# Fitting a minibinder to an aminoglycoside acetyltransferase

How can a small helical protein grip a surface made mostly of loops? This site on a bacterial aminoglycoside N(3)-acetyltransferase mixes prolines, glycines and aromatic rings with charged groups, so a binder must cover nonpolar patches without stranding polar atoms. Every structure and outcome here is a computed prediction, untested by experiment.

Target sequence: MKVAKSDIIEGLRKIGVKSGDILLLHGSLKSLGQVEGGADMLIDALLETLGADGTLMMPSFQSGSEFYLLDRGCCFDIRNTPSGCGIITETFRKRPGVLRSLNPTHCTAACGPLAEKILEGHERCKLSVGFGSPYHKLMEMNGKILLLGVTHGSNTSLHFVENVNGAPTICRKEYLPVVIDANGVEITVPTFPHMPGLPRNYLKVEPLLMEAGAQVNAEIGMADAKLIQAGPMASIIGGEIRKNPLFLIEPFIFPE

Starting binder: MTEKEERKEYLRKMIAVLDEIKEKLKEAQEESGDPNSEESRVLRAIIFIISIIIWILYIELER

Co-folded model of the target and the binder:
């Protein structure tokens, strides 16, 4: 199915993306169908829908798992390191006016009037998706999350909800990865990474969010899309984690 | 390096490689496009098993 820019804009407006929104995208370009103009057309459609007062965010961290990268002494160069988060994100970070945050493991890209505010201070975050991160600011600023042809398994913002509500998800060992800023200056960012191997079930959030009105699903092109209100998501799921710190972690049956 | 430190280094390397494999399998799962397909179900099961292996190794690393 061929998908034009107008189809995307109509779908975005119908699911509830509004002019002036702060929007974090996790997307699969392929899920949309035959997108005329590729990733750039999708980004144009998003920016047109958001308007001059809107801010678009995407993940922009390098290929490789967090634990793998830190074990090898990760260094992230915001000017040169490609995004490993798919073609939409690699296309986005190369566009004029797009900024990248100063974090060696969870770099975030953003464009729009609030981009600097959202990205500021990521080099001071010991938890890369925790307090002070762009994900924290997304929650505070009433931002929205668009899952475009992907599931909550791609919803990085749920790590923030875990990190700040007592889920046992953080390694005890501090790593000293490096980010290189726009001027070529190396910055050491002390980091406590997420514990590897936790068998998460992020899909279980969807019924709760939909029942509470915090998530709406629709089709955009051929893709199943989910629009989530970030603040309500943090509140609802944060409440569940405070009752049960393992809420998002599948129970193991170990051979004891 | 002591024998114990060598063992921990090998455990860390194994965890790192398995965690990278897990990440690539998650990427493949998201690209399938149909969460109810047999392929997606198999990938979820494989990812779950690898996650358990990583967690056991990580517990051993921290011992």
């Amino acid at each position: 199915m061929k998908v034009a820019k107008s189809d995307i804009i109509e779908g975005l407006r119908k699911i509830g993306v509004k002019s002036g929104d702060i929007l974090l995208l996790h997307g699969s370009l392929k899920s949309l169908g035959q997108v005329e103009g590729g990733a750039d057309m999708l980004i144009d459609a998003l920016l047109e829908t958001l308007g001059a007062d809107g801010t678009l965010m995407m993940p922009s961290f390098q290929s490789g798992s967090e634990f793998y990268l830190l074990d090898r002494g990760c260094c992230f160069d915001i000017r040169n390191t490609p995004s490993g988060c798919g073609i939409i994100t690699e296309t986005f970070r190369k566009r004029p006016g797009v900024l990248r945050s100063l974090n060696p493991t969870h770099c975030t890209a953003a464009c729009g009037p609030l981009a600097e505010k959202i990205l500021e201070g990521h080099e001071r975050c010991k938890l890369s998706v925790g307090f002070g991160s762009p994900y924290h600011k997304l929650m505070e600023m009433n931002g929205k999350i668009l899952l475009l042809g992907v599931t909550h398994g791609s919803n990085t913002s749920l790590h923030f909800v875990e990190n700040v509500n007592g889920a046992p998800t953080i390694c005890r060992k501090e790593y000293l990865p490096v980010v290189i800023d726009a001027n070529g200056v190396e910055i050491t960012v002390p980091t406590f990474p997420h514990m590897p191997g936790l068998p998460r079930n992020y899909l279980k959030v969807e019924p709760l969010l939909m029942e509470a009105g915090a998530q709406v699903n629709a089709e955009i092109g051929m893709a199943d899309a989910k629009l989530i209100q970030a603040g309500p998501m943090a509140s609802i799921i944060g409440g569940e984690i405070r009752k049960n710190p393992l809420f998002l972690i599948e129970p193991f049956i170990f051979p004891e | 390096m002591t024998e114990k430190e060598e063992r921990k280094e090998y455990l860390r390397k194994m965890i790192a490689v398995l965690d990278e494999i897990k990440e690539k399998l998650k990427e493949a799962q998201e690209e399938s496009g149909d969460p109810n397909s047999e392929e997606s179900r198999v990938l979820r099961a494989i990812i779950f098993i690898i996650s358990i292996i990583i967690w056991i190794l990580y517990i051993e690393l921290e011992r």

Each design makes its swaps in the best binder so far and is compared with it.

## The binder's two helices

Q: What happens on changing alanine 16 to proline?

A: Predicted binding is unchanged, so the starting design stays. In the first helix, Ala16 lies against target Phe67, Tyr68 and Asp71; proline keeps only Tyr68. The binder shifts, and new contacts, including a hydrogen bond to target Asp224, may offset the losses.

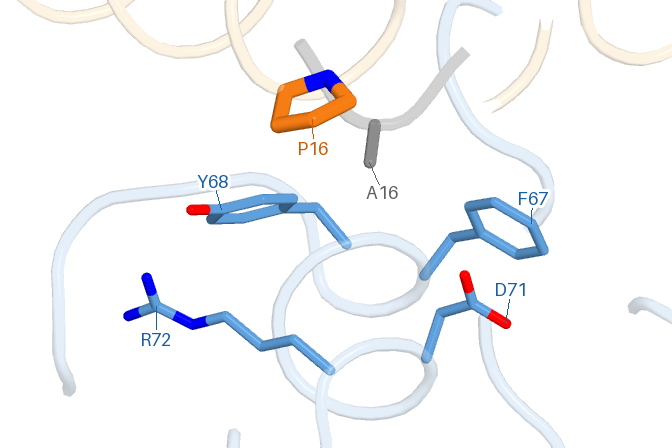
Alanine 16 to proline near target Phe67, Tyr68 and Asp71, with the old side chain gray, the new one orange and target residues blue. Throughout, dashed lines are the polar contacts of just the one model drawn; the text goes by what most predictions agree on, which may be fewer bonds.

Q: What about glutamate 30 to glutamine with tyrosine 58 to phenylalanine?

A: The pair ranks about the same and is set aside. Gln30 gains a hydrogen bond to target Ser154. On the second helix, Phe58 covers target Cys171, Met195 and Pro196 just as tyrosine does, suggesting that the ring matters more than its hydroxyl.

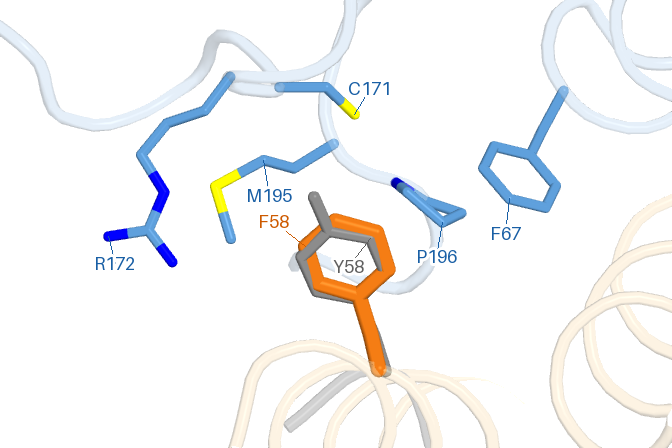
Tyrosine 58 to phenylalanine near target Cys171, Met195 and Pro196.

Q: How does isoleucine 56 to glycine fare?

A: Predicted affinity increases greatly, making this the best design so far. Neither residue at this second-helix position steadily touches the target, so direct contacts do not explain it. The effect may be indirect: binder Asp19 and Glu20 make new contacts with target Tyr68, although others are lost.

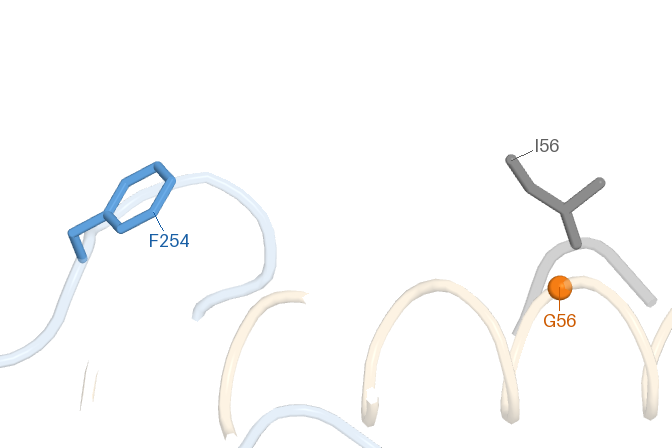
Isoleucine 56 to glycine, shown with target Phe254.

Q: What comes of glutamate 20 to lysine, glutamate 31 to aspartate and tryptophan 55 to phenylalanine?

A: The calculation favors this design, and all three swaps are carried forward. Lys20 gives up a hydrogen bond to target Tyr68, while Asp31 keeps the backbone hydrogen bond to target Lys30. Phe55 retains tryptophan's contacts with target Gly197, Leu198 and Pro199 and adds Met195, Phe252 and Phe254. The smaller ring may fit this nonpolar patch better, but its share is not isolated.

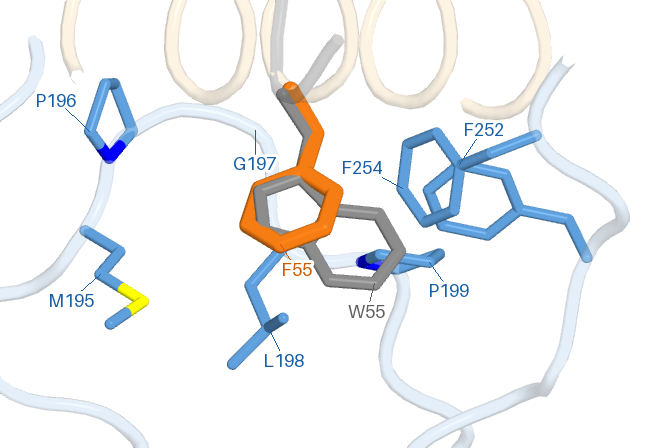
Tryptophan 55 to phenylalanine near target Met195, Leu198, Pro199, Phe252 and Phe254.

## Around the target's Pro199 and Phe67

Q: What follows from phenylalanine 48 to tyrosine, isoleucine 52 to valine and leucine 61 to tyrosine?

A: Predicted binding is unchanged, and none is kept. On the second helix, Tyr48 adds hydrogen bonds to the target backbone from Glu250 to Phe252, and Tyr61 rests on target Phe67, which leucine only grazes. The shorter Val52 loses target Phe252.

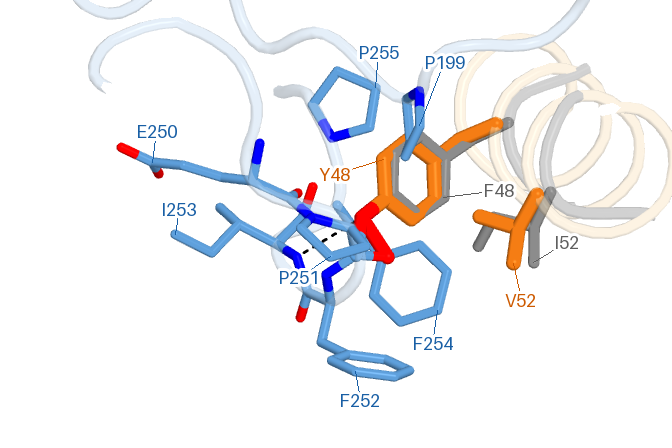
Phenylalanine 48 to tyrosine and isoleucine 52 to valine near target Pro199 and Glu250 to Pro255.

Q: And phenylalanine 48 to tyrosine alone?

A: It ranks about the same and is not adopted. The ring stays on target Pro199 and gains hydrogen bonds to the backbone from Glu250 to Ile253. Such bonds may merely replace those that the same atoms make with water.

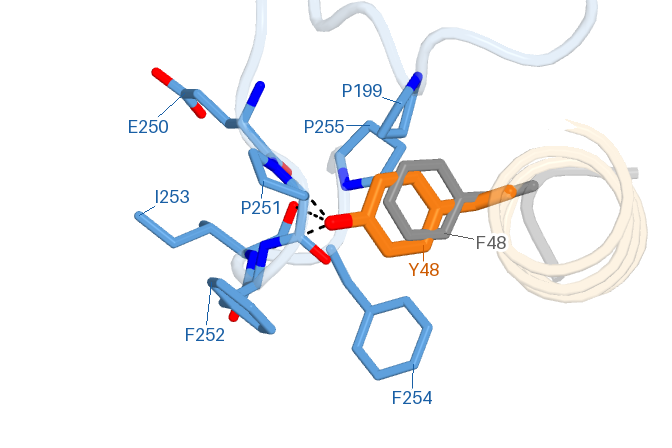
Phenylalanine 48 to tyrosine near target Pro199 and Glu250 to Pro255.

Q: What about alanine 16 to phenylalanine, glycine 33 to tyrosine and glycine 56 to valine?

A: The design ranks worse and is dropped. Phe16 reaches beyond target Tyr68 to Asp71 and Arg72, Tyr33 in the binder's loop meets target Lys30, and Val56 has no steady partner. Binder Asp19, Asp31 and Pro35 lose contacts, so the added bulk may unseat the binder, though no single swap can be blamed.

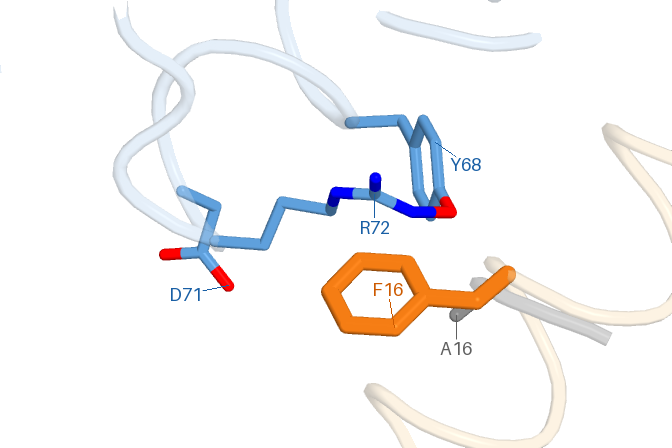
Alanine 16 to phenylalanine near target Tyr68, Asp71 and Arg72.

Q: How do glutamate 9 to alanine and leucine 61 to tyrosine compare?

A: They leave predicted binding unchanged and are not retained. Position 9 has no steady target contact either way. Tyr61 again lies on target Phe67, an aromatic pairing with no evident benefit.

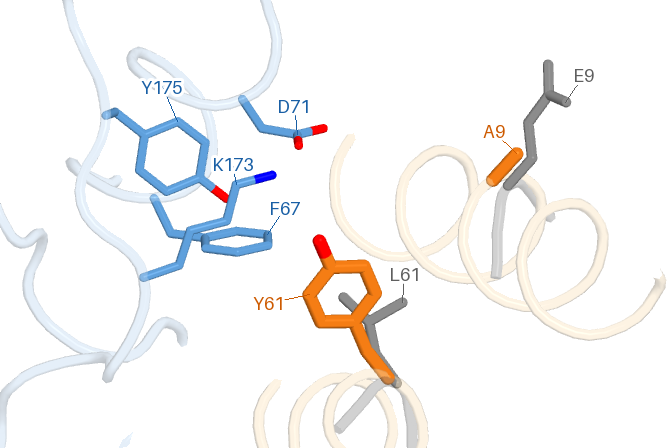
Leucine 61 to tyrosine and glutamate 9 to alanine, shown with target Phe67, Asp71 and Lys173.

Q: What does isoleucine 52 to valine do by itself?

A: The ranking holds steady, so isoleucine stays. Valine keeps target Pro199 but loses Phe252, while binder Arg44 picks up target Leu203. Isoleucine's extra carbon appears dispensable.

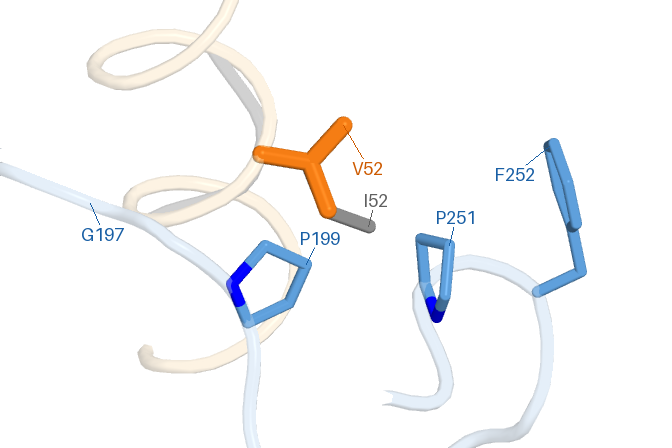
Isoleucine 52 to valine near target Pro199 and Phe252.

## The binder's loop and flanking helices

Q: What results from proline 35 to phenylalanine, asparagine 36 to glutamine and phenylalanine 48 to valine?

A: Predicted affinity decreases, and the swaps are discarded. In the loop, position 35 leaves target Gly149 and position 36 loses its hydrogen bond to target Asp224. The short Val48 no longer reaches target Pro199 or Glu250. Any of these losses could contribute.

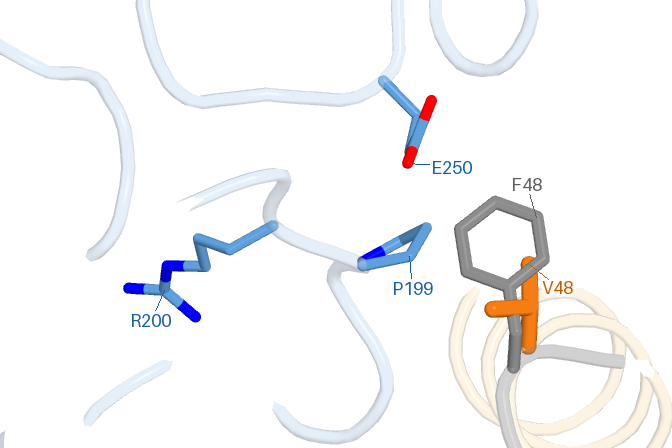
Phenylalanine 48 to valine near target Pro199 and Glu250.

Q: What about isoleucine 15 to lysine, lysine 20 to arginine and glutamate 23 to aspartate?

A: The calculation strongly disfavors them, and they are dropped. Beforehand, Ile15 rests on target Phe67, Lys20 brushes target Tyr68 and Glu23 lies against target Gly64. The variant cannot be placed reliably. Putting a charge on a nonpolar contact at position 15 is a plausible cause, but unproven.

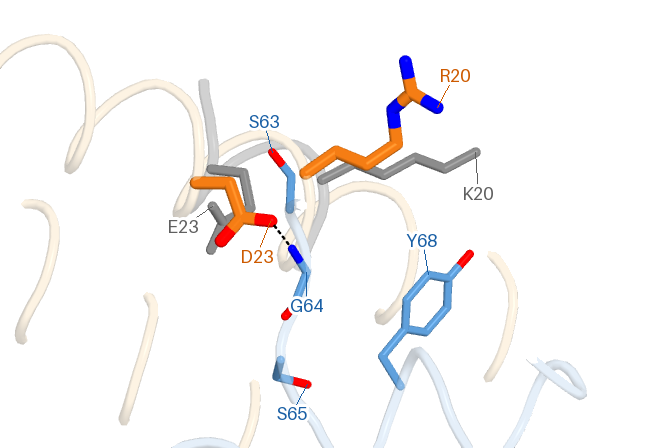
Glutamate 23 to aspartate and lysine 20 to arginine near target Gly64, Ser65 and Tyr68.

Q: How does phenylalanine 48 to tyrosine fare with tyrosine 58 to asparagine?

A: Predicted binding is greatly reduced, and neither swap is kept. No dependable arrangement of the complex emerges. Since Tyr48 alone is neutral, Asn58 is the likely cause: a small polar amide is a poor substitute for a ring spanning target Phe67, Cys171, Met195 and Pro196.

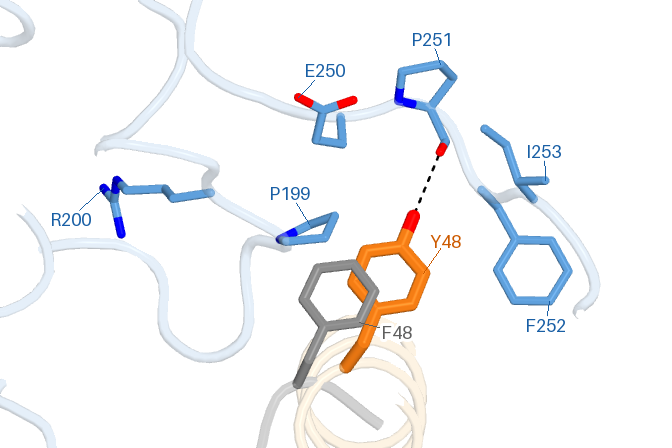
Phenylalanine 48 to tyrosine near target Pro199 and Glu250 to Ile253.

Q: And proline 35 to glutamate with tyrosine 58 to lysine?

A: This design ranks far worse and is discarded. Its position on the target is uncertain. Charges replace both the proline on target Gly149 and the ring on the Met195 patch. The result fits a need for a ring at 58, though Glu35 may also contribute.

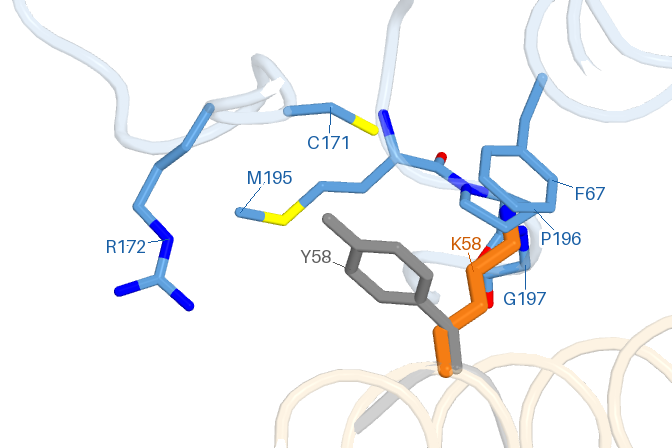
Tyrosine 58 to lysine, laid onto the earlier design's pose, near target Phe67, Cys171, Met195 and Pro196.

Q: What comes of serine 32 to threonine and proline 35 to isoleucine?

A: Predicted binding is improved, and this becomes the best design so far. Position 32 has no steady target contact before or after. Ile35 extends proline's contact with target Gly149 to Val150 and Thr151. A branched nonpolar side chain plausibly suits that stretch, although the swaps are not tested separately.

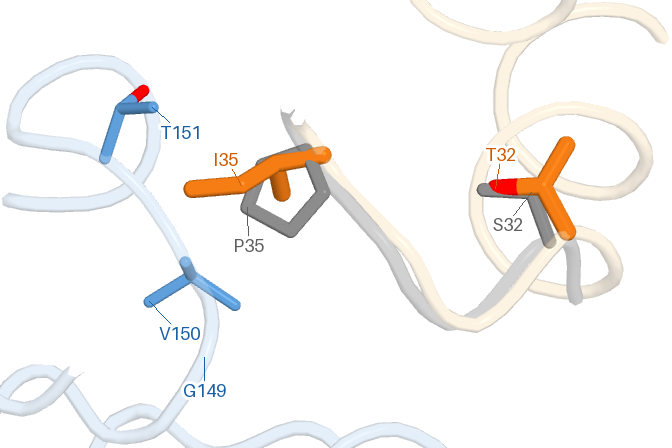
Proline 35 to isoleucine and serine 32 to threonine near target Gly149, Val150 and Thr151.

## Around the target's Asp71 and Glu250

Q: What happens with arginine 12 to tyrosine, phenylalanine 48 to tyrosine and leucine 61 to tyrosine?

A: The trio is disfavored by the calculation and left behind. In the first helix, Arg12 forms a salt bridge with target Asp71, despite the like charge of target Lys173 nearby. Tyr12 forfeits that bridge and lies on target Tyr68 and Arg72. Tyr48 adds target Glu250 and Tyr61 hydrogen-bonds to Asp71, but binder Ile15 and Asp19 lose contacts.

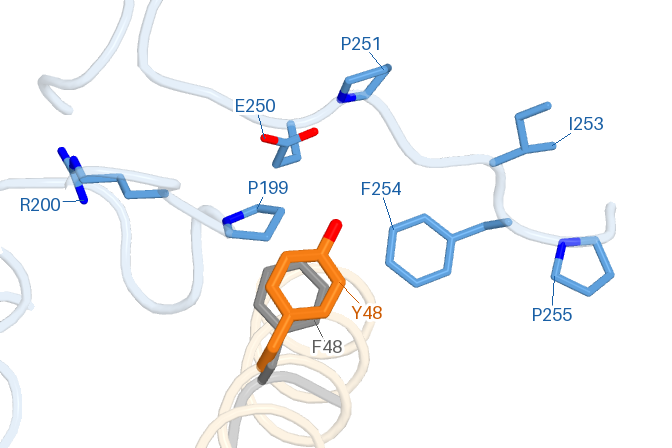
Phenylalanine 48 to tyrosine near target Pro199 and Glu250.

Q: What about arginine 12 to tyrosine, alanine 16 to leucine and isoleucine 52 to valine?

A: Predicted affinity decreases sharply, so none is kept. Tyr12 meets target Phe67 and trades the Asp71 salt bridge for a hydrogen bond. Leu16 stays on target Tyr68, and Val52 rests on target Pro199. Binder Glu23 and Ile35 each lose a contact, but these changes do not clearly explain so large a drop.

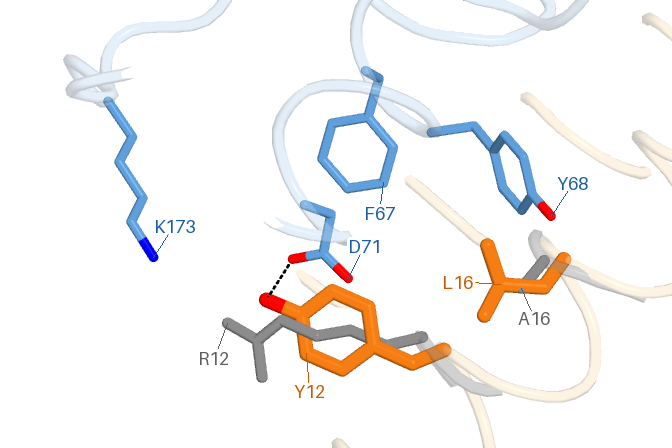
Arginine 12 to tyrosine and alanine 16 to leucine near target Phe67, Tyr68 and Asp71.

Q: How does phenylalanine 48 to tyrosine fare alone in this background?

A: It ranks about the same, and phenylalanine stays. Both rings cover target Pro199, and tyrosine's added contact with target Glu250 brings no apparent gain.

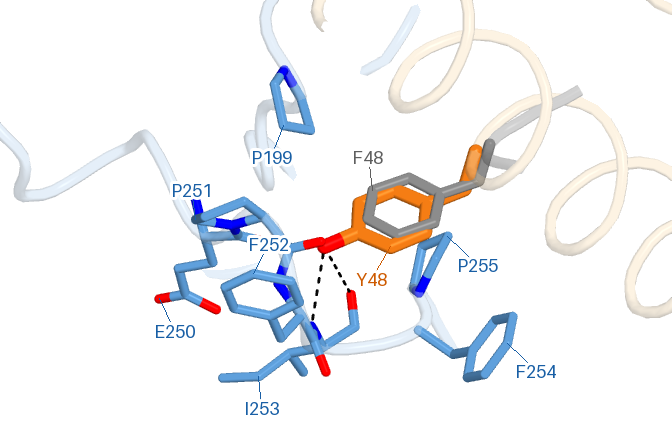
Phenylalanine 48 to tyrosine near target Pro199 and Glu250.

Q: What follows from arginine 12 to tyrosine with glutamate 30 to glutamine?

A: Predicted binding is reduced, and the pair is set aside. Tyr12 lies on target Phe67 and Asp71 without a salt bridge, Gln30 only skims the target, and binder Ile35 loses target Gly149. Every design with Tyr12 ranks worse, suggesting that the charge pair matters, although that swap is never made alone.

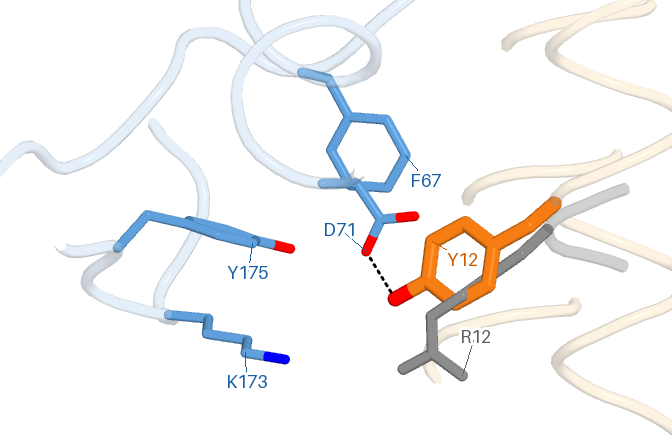
Arginine 12 to tyrosine near target Phe67, Asp71 and Lys173.

## The whole interface

The best design overall carries Lys20, Asp31, Thr32, Ile35, Phe55 and Gly56. It ranks far better than the start, with a confidently predicted interface.

Final binder: MTEKEERKEYLRKMIAVLDKIKEKLKEAQEDTGDINSEESRVLRAIIFIISIIIFGLYIELER

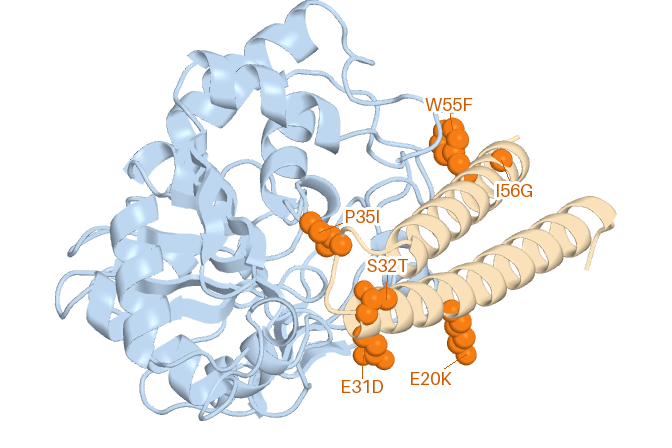
The final complex, with the target pale blue, the binder pale orange and side chains that differ from the start as orange spheres.

Q: What does this target want from a binder?

A: The predictions favor nonpolar cover for the target's Met195 to Pro199 loop, with a ring at binder position 58, phenylalanine at 55 and either phenylalanine or tyrosine at 48. Glycine is favored over isoleucine at 56, apparently indirectly.

Along the binder's first helix, the favored design puts Arg12 against target Asp71, nonpolar Ile15 on Phe67, small Ala16 on Tyr68 and hydrogen-bonding Asp19 at Ser65. In the binder's loop, branched Ile35 covers target Gly149 to Thr151, and Asn36 hydrogen-bonds to target Asp224.

The calculation disfavors designs with asparagine or lysine at 58, charge at 15 or 35, tyrosine at 12, or phenylalanine or leucine at 16, though each comes with other swaps. Extra contacts from tyrosine at 48 or 61 bring no predicted gain.